Reshaping a nanobody against MSMEG_3845

The target is MSMEG_3845, a small UPF0235 family protein from Mycolicibacterium smegmatis. The site spans several of its strands, nearby loops and part of a helix. The binder is a 121-residue nanobody that reaches this surface mainly through its CDR3 loop. Nothing here is measured: every structure and every effect on binding is a prediction.

Target sequence: MSETVVVRVKPGSRKGPLVETADDGTLTIYVQERAVDGKANAAVTKLLAAHLGVPPSRVELASGATARLKRFRIS

Starting nanobody: QVQLQESGGGLVQAGGSLRLSCAASGRFSSIKKMGWYRQAPGKERELVATITSGGRTKYADSVRGRFTIARDNAKNTVYLQMNSLNPEDTAVYYCNAILVPSEYKALMEYWGQGTQVTVSS

Backbone model:
């Protein structure tokens, strides 16, 4: 009983921290952390959890760790 | 708590037809896309067909011309008409939906439990 959200991630962006929602509900999440440090996914998880209104402990990267389009599971 | 309910699977002879249905239930504002995927024993799940809210369709090459996807927006239901079935179409067929549930303000992906289609020679 888990749900999956698909997000477009923009690491290393001075726009961040920012969550943009497209007309169709697609999220784009901007973070200043760079992908190479491994910190970007943690920053995205925090922003995503806040946007969804859930604790970060319920949000887990499911696939796309190295891709710009990532899937997060909400448990 | 969005749920997808598939129906219409079964056993059919080669050359025959089946019609699959999948209804989305729960609280959501809109469905961006619905579709069908299938998984045969020992193979990876593969796309069969999708349809967007605007009516744009996409089909796997292996089913083009034989399968037709359609939707009924009022019932939040997608159908797959499968004609000229052959044994290679044997698989579990899974409904997939991309939608924005009322609980979350985000585009989410949901899967059904699957329905078996078996095509005999």
């Amino acid at each position: 009983m888990s749900e999956t959200v698909v997000v477009r991630v923009k690491p290393g962006s001075r726009k961040g921290p920012l969550v943009e929602t497209a007309d169709d509900g697609t999220l784009t999440i901007y973070v200043q952390e760079r992908a190479v440090d491994g910190k970007a996914n943690a920053a995205v998880t925090k922003l995503l959890a806040a946007h969804l209104g859930v604790p970060p402990s319920r949000v887990e990267l499911a696939s796309g760790a190295t891709a710009r389009l990532k899937r997060f599971r909400i448990s | 708590q969005v749920q997808l309910q598939e129906s219409g699977g079964g056993l059919v002879q080669a050359g025959g037809s089946l019609r699959l249905s999948c209804a989305a239930s729960g609280r959501f504002s809109s469905i961006k896309k619905m579709g069908w995927y299938r998984q045969a024993p020992g193979k990876e799940r593969e796309l069969v067909a999708t349809i967007t809210s605007g009516g744009r369709t996409k089909y796997a090459d292996s089913v083009r011309g034989r399968f037709t996807i359609a939707r009924d927006n009022a019932k939040n239901t997608v159908y797959l008409q499968m004609n000229s079935l052959n044994p290679e179409d044997t698989a579990v067929y899974y409904c997939n939906a991309i939608l924005v549930p009322s609980e979350y303000k985000a585009l989410m992906e949901y899967w059904g439990q699957g329905t078996q289609v078996t095509v005999s020679s």

Residues are numbered sequentially along each chain, without an antibody numbering scheme. Each mutant is made from the best design so far and compared with it.

1. Q: Is K32N predicted to improve binding? A: No, it comes out neither better nor worse. In CDR1, K32 forms a salt bridge with the target's loop residue D24, while the shorter, neutral asparagine only grazes it. The bridge seems to be worth little, as is common for exposed charge pairs. The starting design stays.

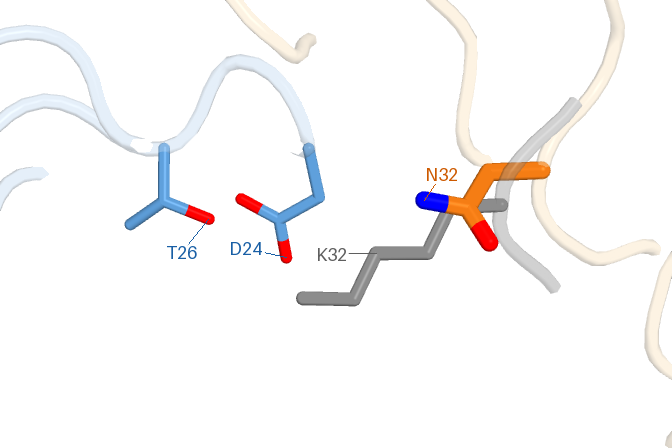
K32N beside the target's D24 and T26, with the old side chain in gray, the new one in orange and target residues in blue. The close-ups each come from a single predicted structure, whose polar contacts are dashed; a bond that most other predictions lack is treated as absent in the text.

2. Q: How does predicted binding shift, if at all, with M108F? A: It shifts sharply upward. M108, in CDR3, lies against the target's strand residues E3, T4 and V5. Phenylalanine keeps those contacts and also reaches the target's I74. A rigid, flat ring probably covers this partly hydrophobic patch better than flexible methionine does. This mutant becomes the best design so far.

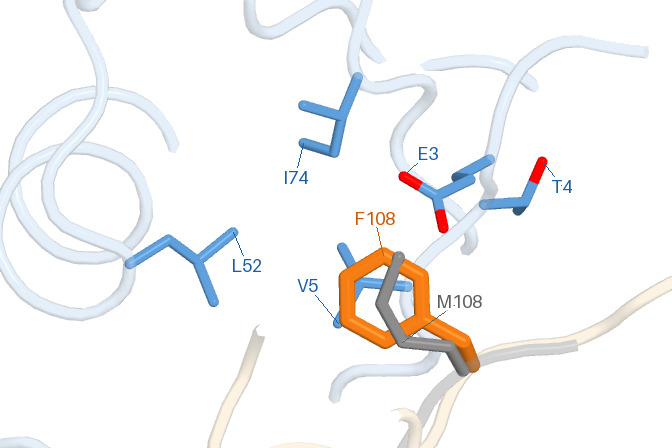
M108F with the target's E3, T4, V5, L52 and I74.

3. Q: How do K32N and P101N together affect the computed favourability of binding? A: It goes up. N32 again gives up the salt bridge with the target's D24. In CDR3, P101 has no lasting target contact, but N101 hydrogen-bonds to the target's E3, and the binder's E103 no longer sits near that like charge. Since K32N alone made little difference earlier, P101N is the likelier contributor, though it is never tested alone. Both replacements are carried forward.

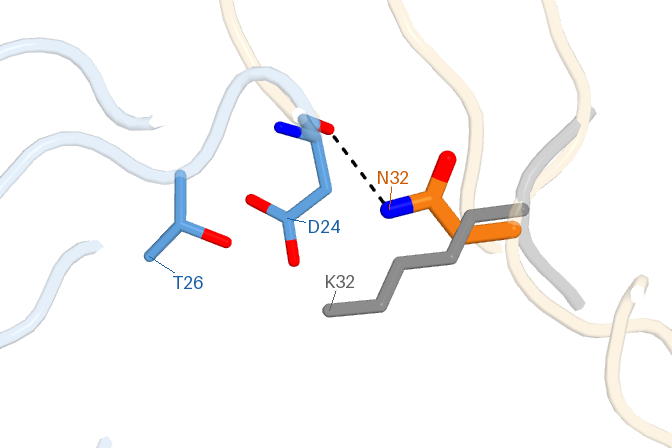
K32N with the target's D24 and T26.

4. Q: Would dropping the L107P, F108N mutant mean missing a better binder? A: No, predicted binding declines steeply, and no reliable pose emerges. The binder's L107 makes backbone hydrogen bonds with the target's V6 and G25 and rests on T26. Proline lacks the amide hydrogen that such pairing can require, and asparagine swaps the F108 ring for a small polar group. Either could be responsible, and neither is kept.

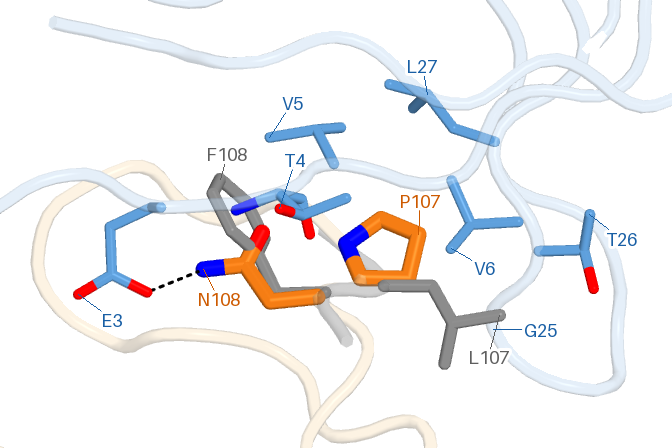
L107P and F108N with the target's E3 to V6 and G25 to L27.

5. Q: Do L107Y and F108L represent a predicted improvement? A: No, a large regression, again without a trustworthy pose. Both positions can still make backbone hydrogen bonds and hydrophobic contacts, so shape may matter: tyrosine could crowd the space by the target's T26, and leucine could cover E3, T4 and V5 less well. The pair is discarded.

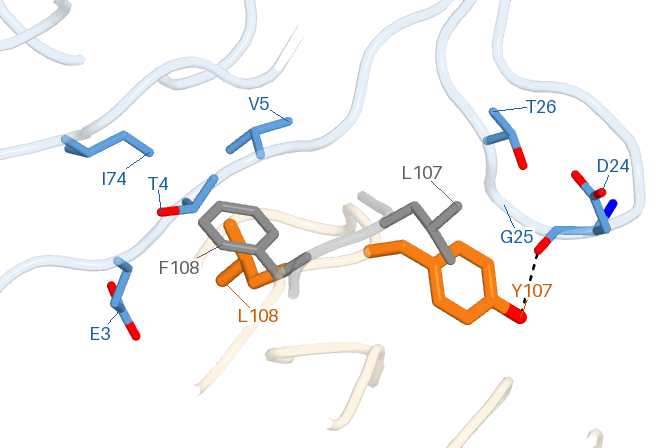
L107Y and F108L with the target's E3 to V5, D24 to T26 and I74.

6. Q: Which way does modelled binding move with K105T and Y110W? A: Far downward. The binder's K105 only brushes the target's T21, and threonine adds just faint contacts with G25, L27 and H51. W110 still leans on the target's E3 but lacks tyrosine's hydrogen bond to it, and the bond from the binder's N101 disappears too. New packing by L107 on the target's G25 and E109 on T4 does not compensate. Losing the bonds to E3 is a plausible cause, and both replacements are left behind.

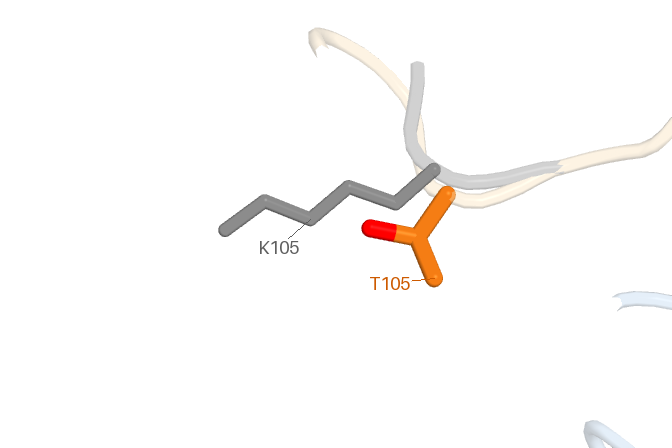
K105T, with no target residue close enough to be drawn.

7. Q: What do Y104L and F108W do to the computed favourability of binding? A: It drops heavily, and the complex cannot be modelled with confidence. In CDR3, Y104 rests on L52 of the target's helix. Leucine offers less surface there, while tryptophan may be too bulky for the place F108 fills over the target's E3, T4 and V5. Their effects cannot be separated, and neither stays.

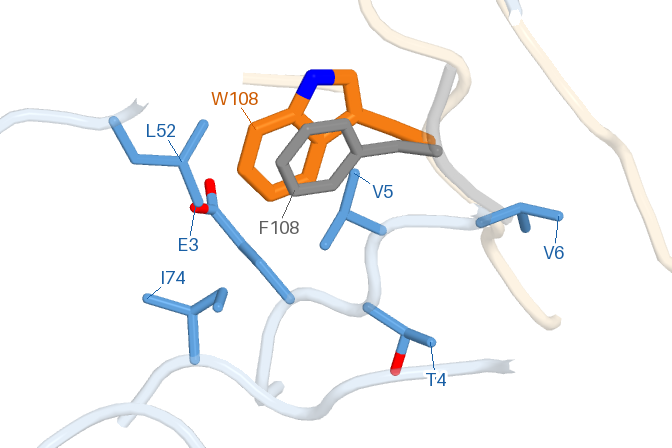
F108W with the target's E3 to V6, L52 and I74.

8. Q: Would skipping N32V with N101S mean passing up a better binder? A: No, binding is predicted to be much weaker. Valine, like asparagine, hardly meets the target's D24. Serine loses the hydrogen bond that N101 makes to the target's E3, perhaps because it is too short, although the binder's L107 gains packing on G25. That makes position 101 the stronger suspect. Both asparagines remain.

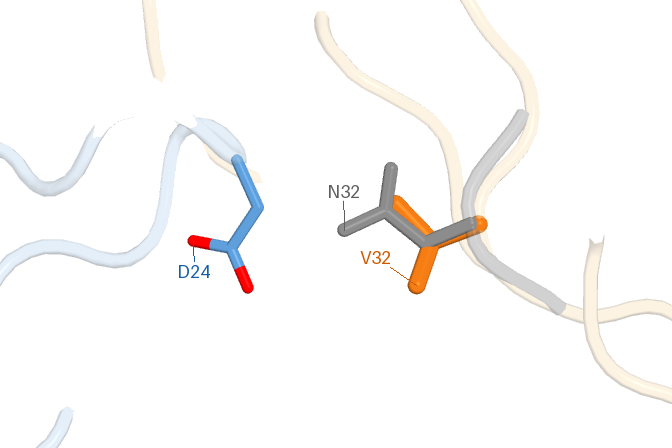
N32V beside the target's D24.

9. Q: Are V100L and Y104T expected to improve binding? A: No, they bring a large regression. In CDR3, V100 skims the target's D24 and G25, whereas leucine settles against G25. T104 still touches the target's L52 and adds a backbone hydrogen bond to H51. However, the binder's N101 loses its bond to E3, and L107 its backbone bond to G25. The loop seems to trade established contacts for new ones, and the mutant is set aside.

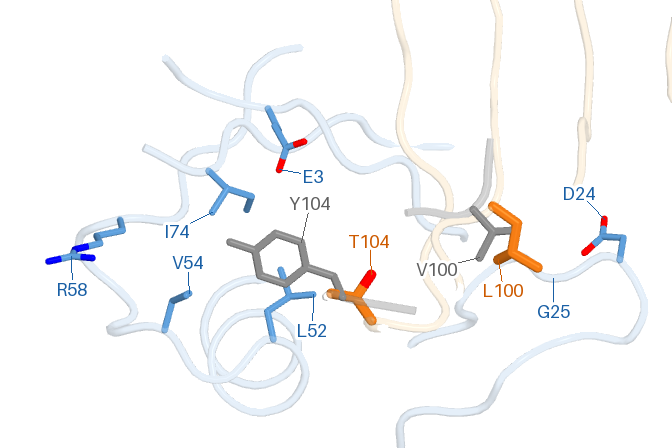
Y104T and V100L with target residues including D24, G25, L52 and V54.

10. Q: How does predicted binding shift with E109L? A: Steeply downward, with no dependable pose. The binder's E109 pairs its backbone with the target's T4, and its side chain lies against R71 and forms a salt bridge with it. Leucine could in principle keep the backbone bond but cannot pair with arginine, which suggests that this charge helps hold the loop in place. E109 stays.

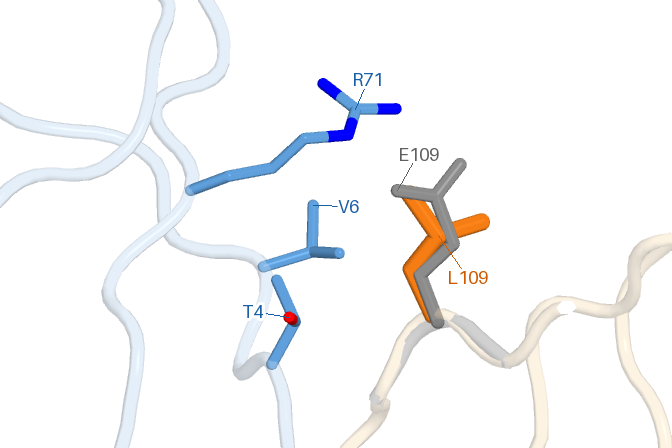
E109L laid onto the earlier design's pose, with the target's T4, V6 and R71.

11. Q: How does V100I affect the computed favourability of binding? A: It is essentially unaffected. Isoleucine keeps valine's branched shape and adds a carbon, turning a glancing contact with the target's D24 and G25 into packing on G25. The extra contact appears to be tolerated without earning anything, so V100 is retained.

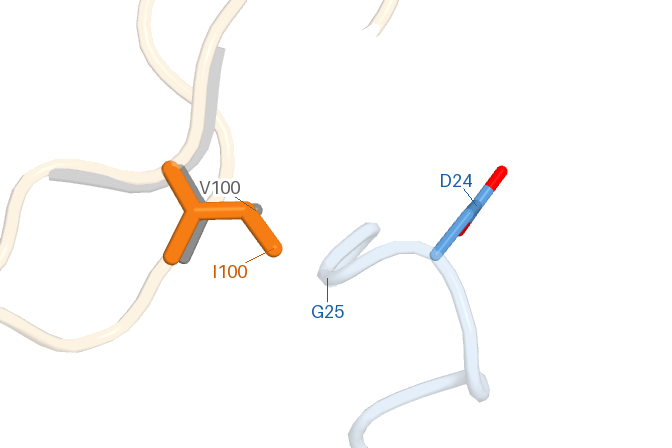
V100I with the target's D24 and G25.

12. Q: If I leave out Y110K, am I missing a better binder? A: No, predicted binding falls a long way. Y110 both packs on the target's E3 and hydrogen-bonds to it, while lysine offers a salt bridge. The binder's K105 gains a backbone bond to H51 and L107 packs on G25, but the N101 bond to E3 and the L107 backbone bond to G25 are lost. Tyrosine seems to support the surrounding contacts in a way that an opposite charge does not, and it stays.

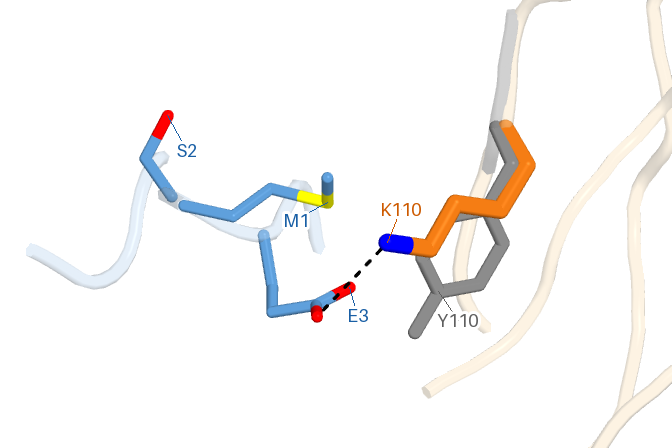
Y110K with the target's M1, S2 and E3.

13. Q: Do A106S and F108P improve modelled binding? A: No, it is far worse, and no convincing pose is found. In CDR3, A106 sits against the target's L27, where serine would bring a hydroxyl to a hydrophobic surface. Proline removes the F108 ring and constrains the backbone between L107 and E109, which pair with the target's main chain. Either could do harm, and neither is adopted.

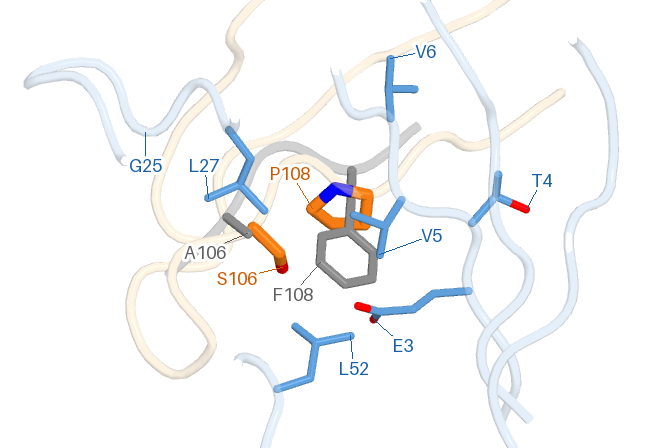
F108P and A106S with the target's E3 to V6, G25, L27 and L52.

14. Q: Where do S29T and I98L take predicted binding? A: Upward. Position 29, in CDR1, has no steady target contact with either side chain. I98, at the base of CDR3, has none either, and leucine only just reaches the target's V6. The binder's E109 stops packing on R71 but keeps the salt bridge. These contacts do not explain the gain, and neither replacement can claim it alone. Both join the best design so far.

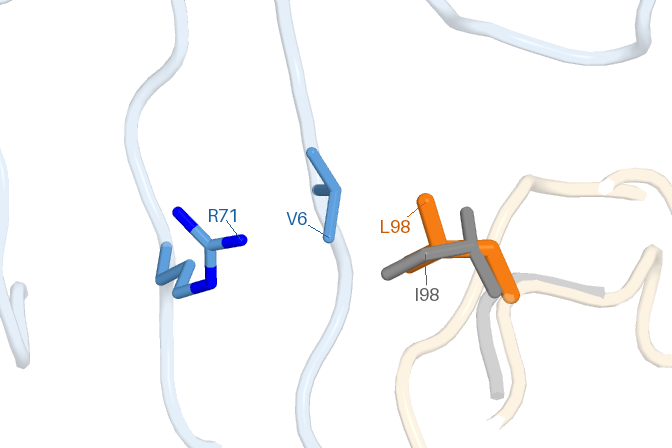
I98L with the target's V6 and R71.

15. Q: How does the computed favourability of binding respond to Y104M and A106I? A: It goes down a great deal. Methionine still packs on the target's L52, and isoleucine reaches V5 as well as L27. The binder's E109 regains packing on R71, but L107 comes off T26, and N32 loses a hydrogen bond to the D24 backbone that it makes in the best design so far. Extra bulk at 106 may nudge the loop aside, or the ring at 104 may be missed. Neither replacement is kept.

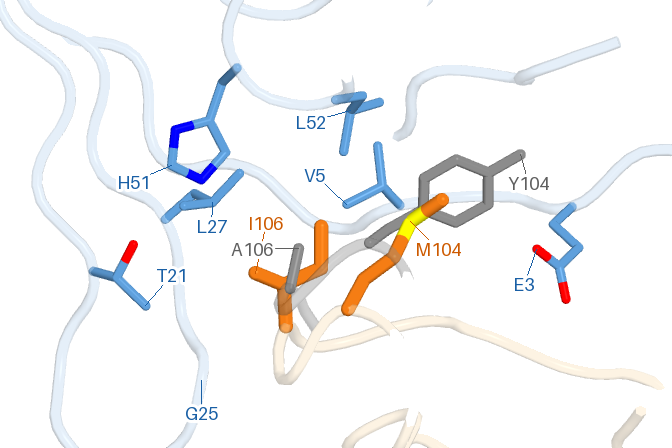
A106I and Y104M with target residues including V5, L27, H51 and L52.

16. Q: Would dropping V100R with Y104E cost us a better binder? A: No, binding is predicted to decline sharply. R100 packs on the target's G25 but forms no salt bridge with neighbouring D24. E104 gives up tyrosine's contact with the target's L52 and finds no other, as might be expected of a charge offered to a hydrophobic residue. Either may contribute, and the mutant is discarded.

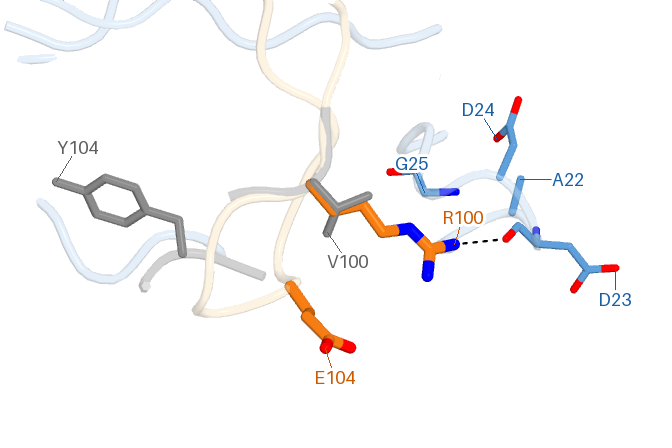
Y104E and V100R, with the old binder laid onto the new pose and the target's A22 to G25 drawn.

17. Q: Is L107W a predicted improvement? A: No, a large regression. Tryptophan keeps the backbone bond to the target's V6 and packs on G25 and T26, and the binder's E109 packs on R71 again. Yet the backbone bond to G25 is lost, as is the bond from the binder's N32 to the D24 backbone. The large ring probably disturbs the fit against this target loop. L107 stays.

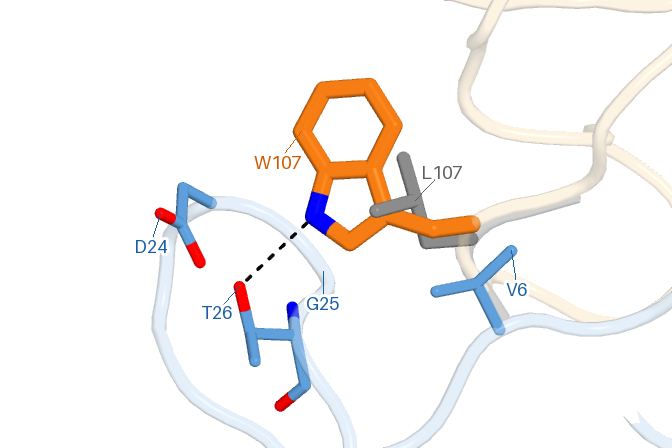
L107W with the target's V6, D24, G25 and T26.

The best design overall is mutant 14, which carries S29T, K32N, I98L, P101N and M108F. It is predicted to bind far better than the starting nanobody, and its interface is modelled with confidence.

Final nanobody: QVQLQESGGGLVQAGGSLRLSCAASGRFTSINKMGWYRQAPGKERELVATITSGGRTKYADSVRGRFTIARDNAKNTVYLQMNSLNPEDTAVYYCNALLVNSEYKALFEYWGQGTQVTVSS

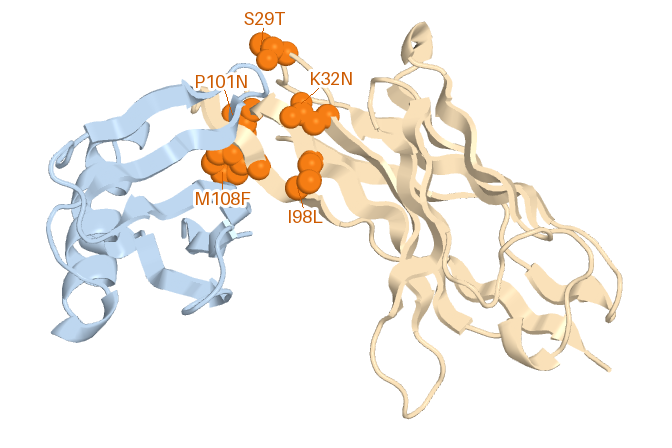
The whole final complex, with the target in pale blue, the binder in pale orange and the side chains that differ from the start as orange spheres.

So what does this target want? The predictions favor a CDR3 that pairs its backbone with the target's, through L107 to V6 and G25 and through E109 to T4. Between them, phenylalanine at 108 covers the target's E3, T4, V5 and I74, and gives the clearest predicted gain from a single replacement. The models also prefer leucine at 107, an acidic side chain at 109 facing R71, and neutral hydrogen-bond donors around E3, namely the binder's Y110 and N101.

With less certainty, because these positions change only in pairs, the predictions favor tyrosine at 104 against the target's L52 and a small alanine at 106 against L27. Position 32 needs no positive charge, and position 100 accepts valine or isoleucine. T29 and L98 are favored together, for reasons that remain unclear.

The predictions argue against tryptophan at 107, leucine at 109, lysine at 110 and, more tentatively, proline at 107 or 108. Above all, they discourage adding packing or a salt bridge at the expense of the hydrogen bonds already holding the loop.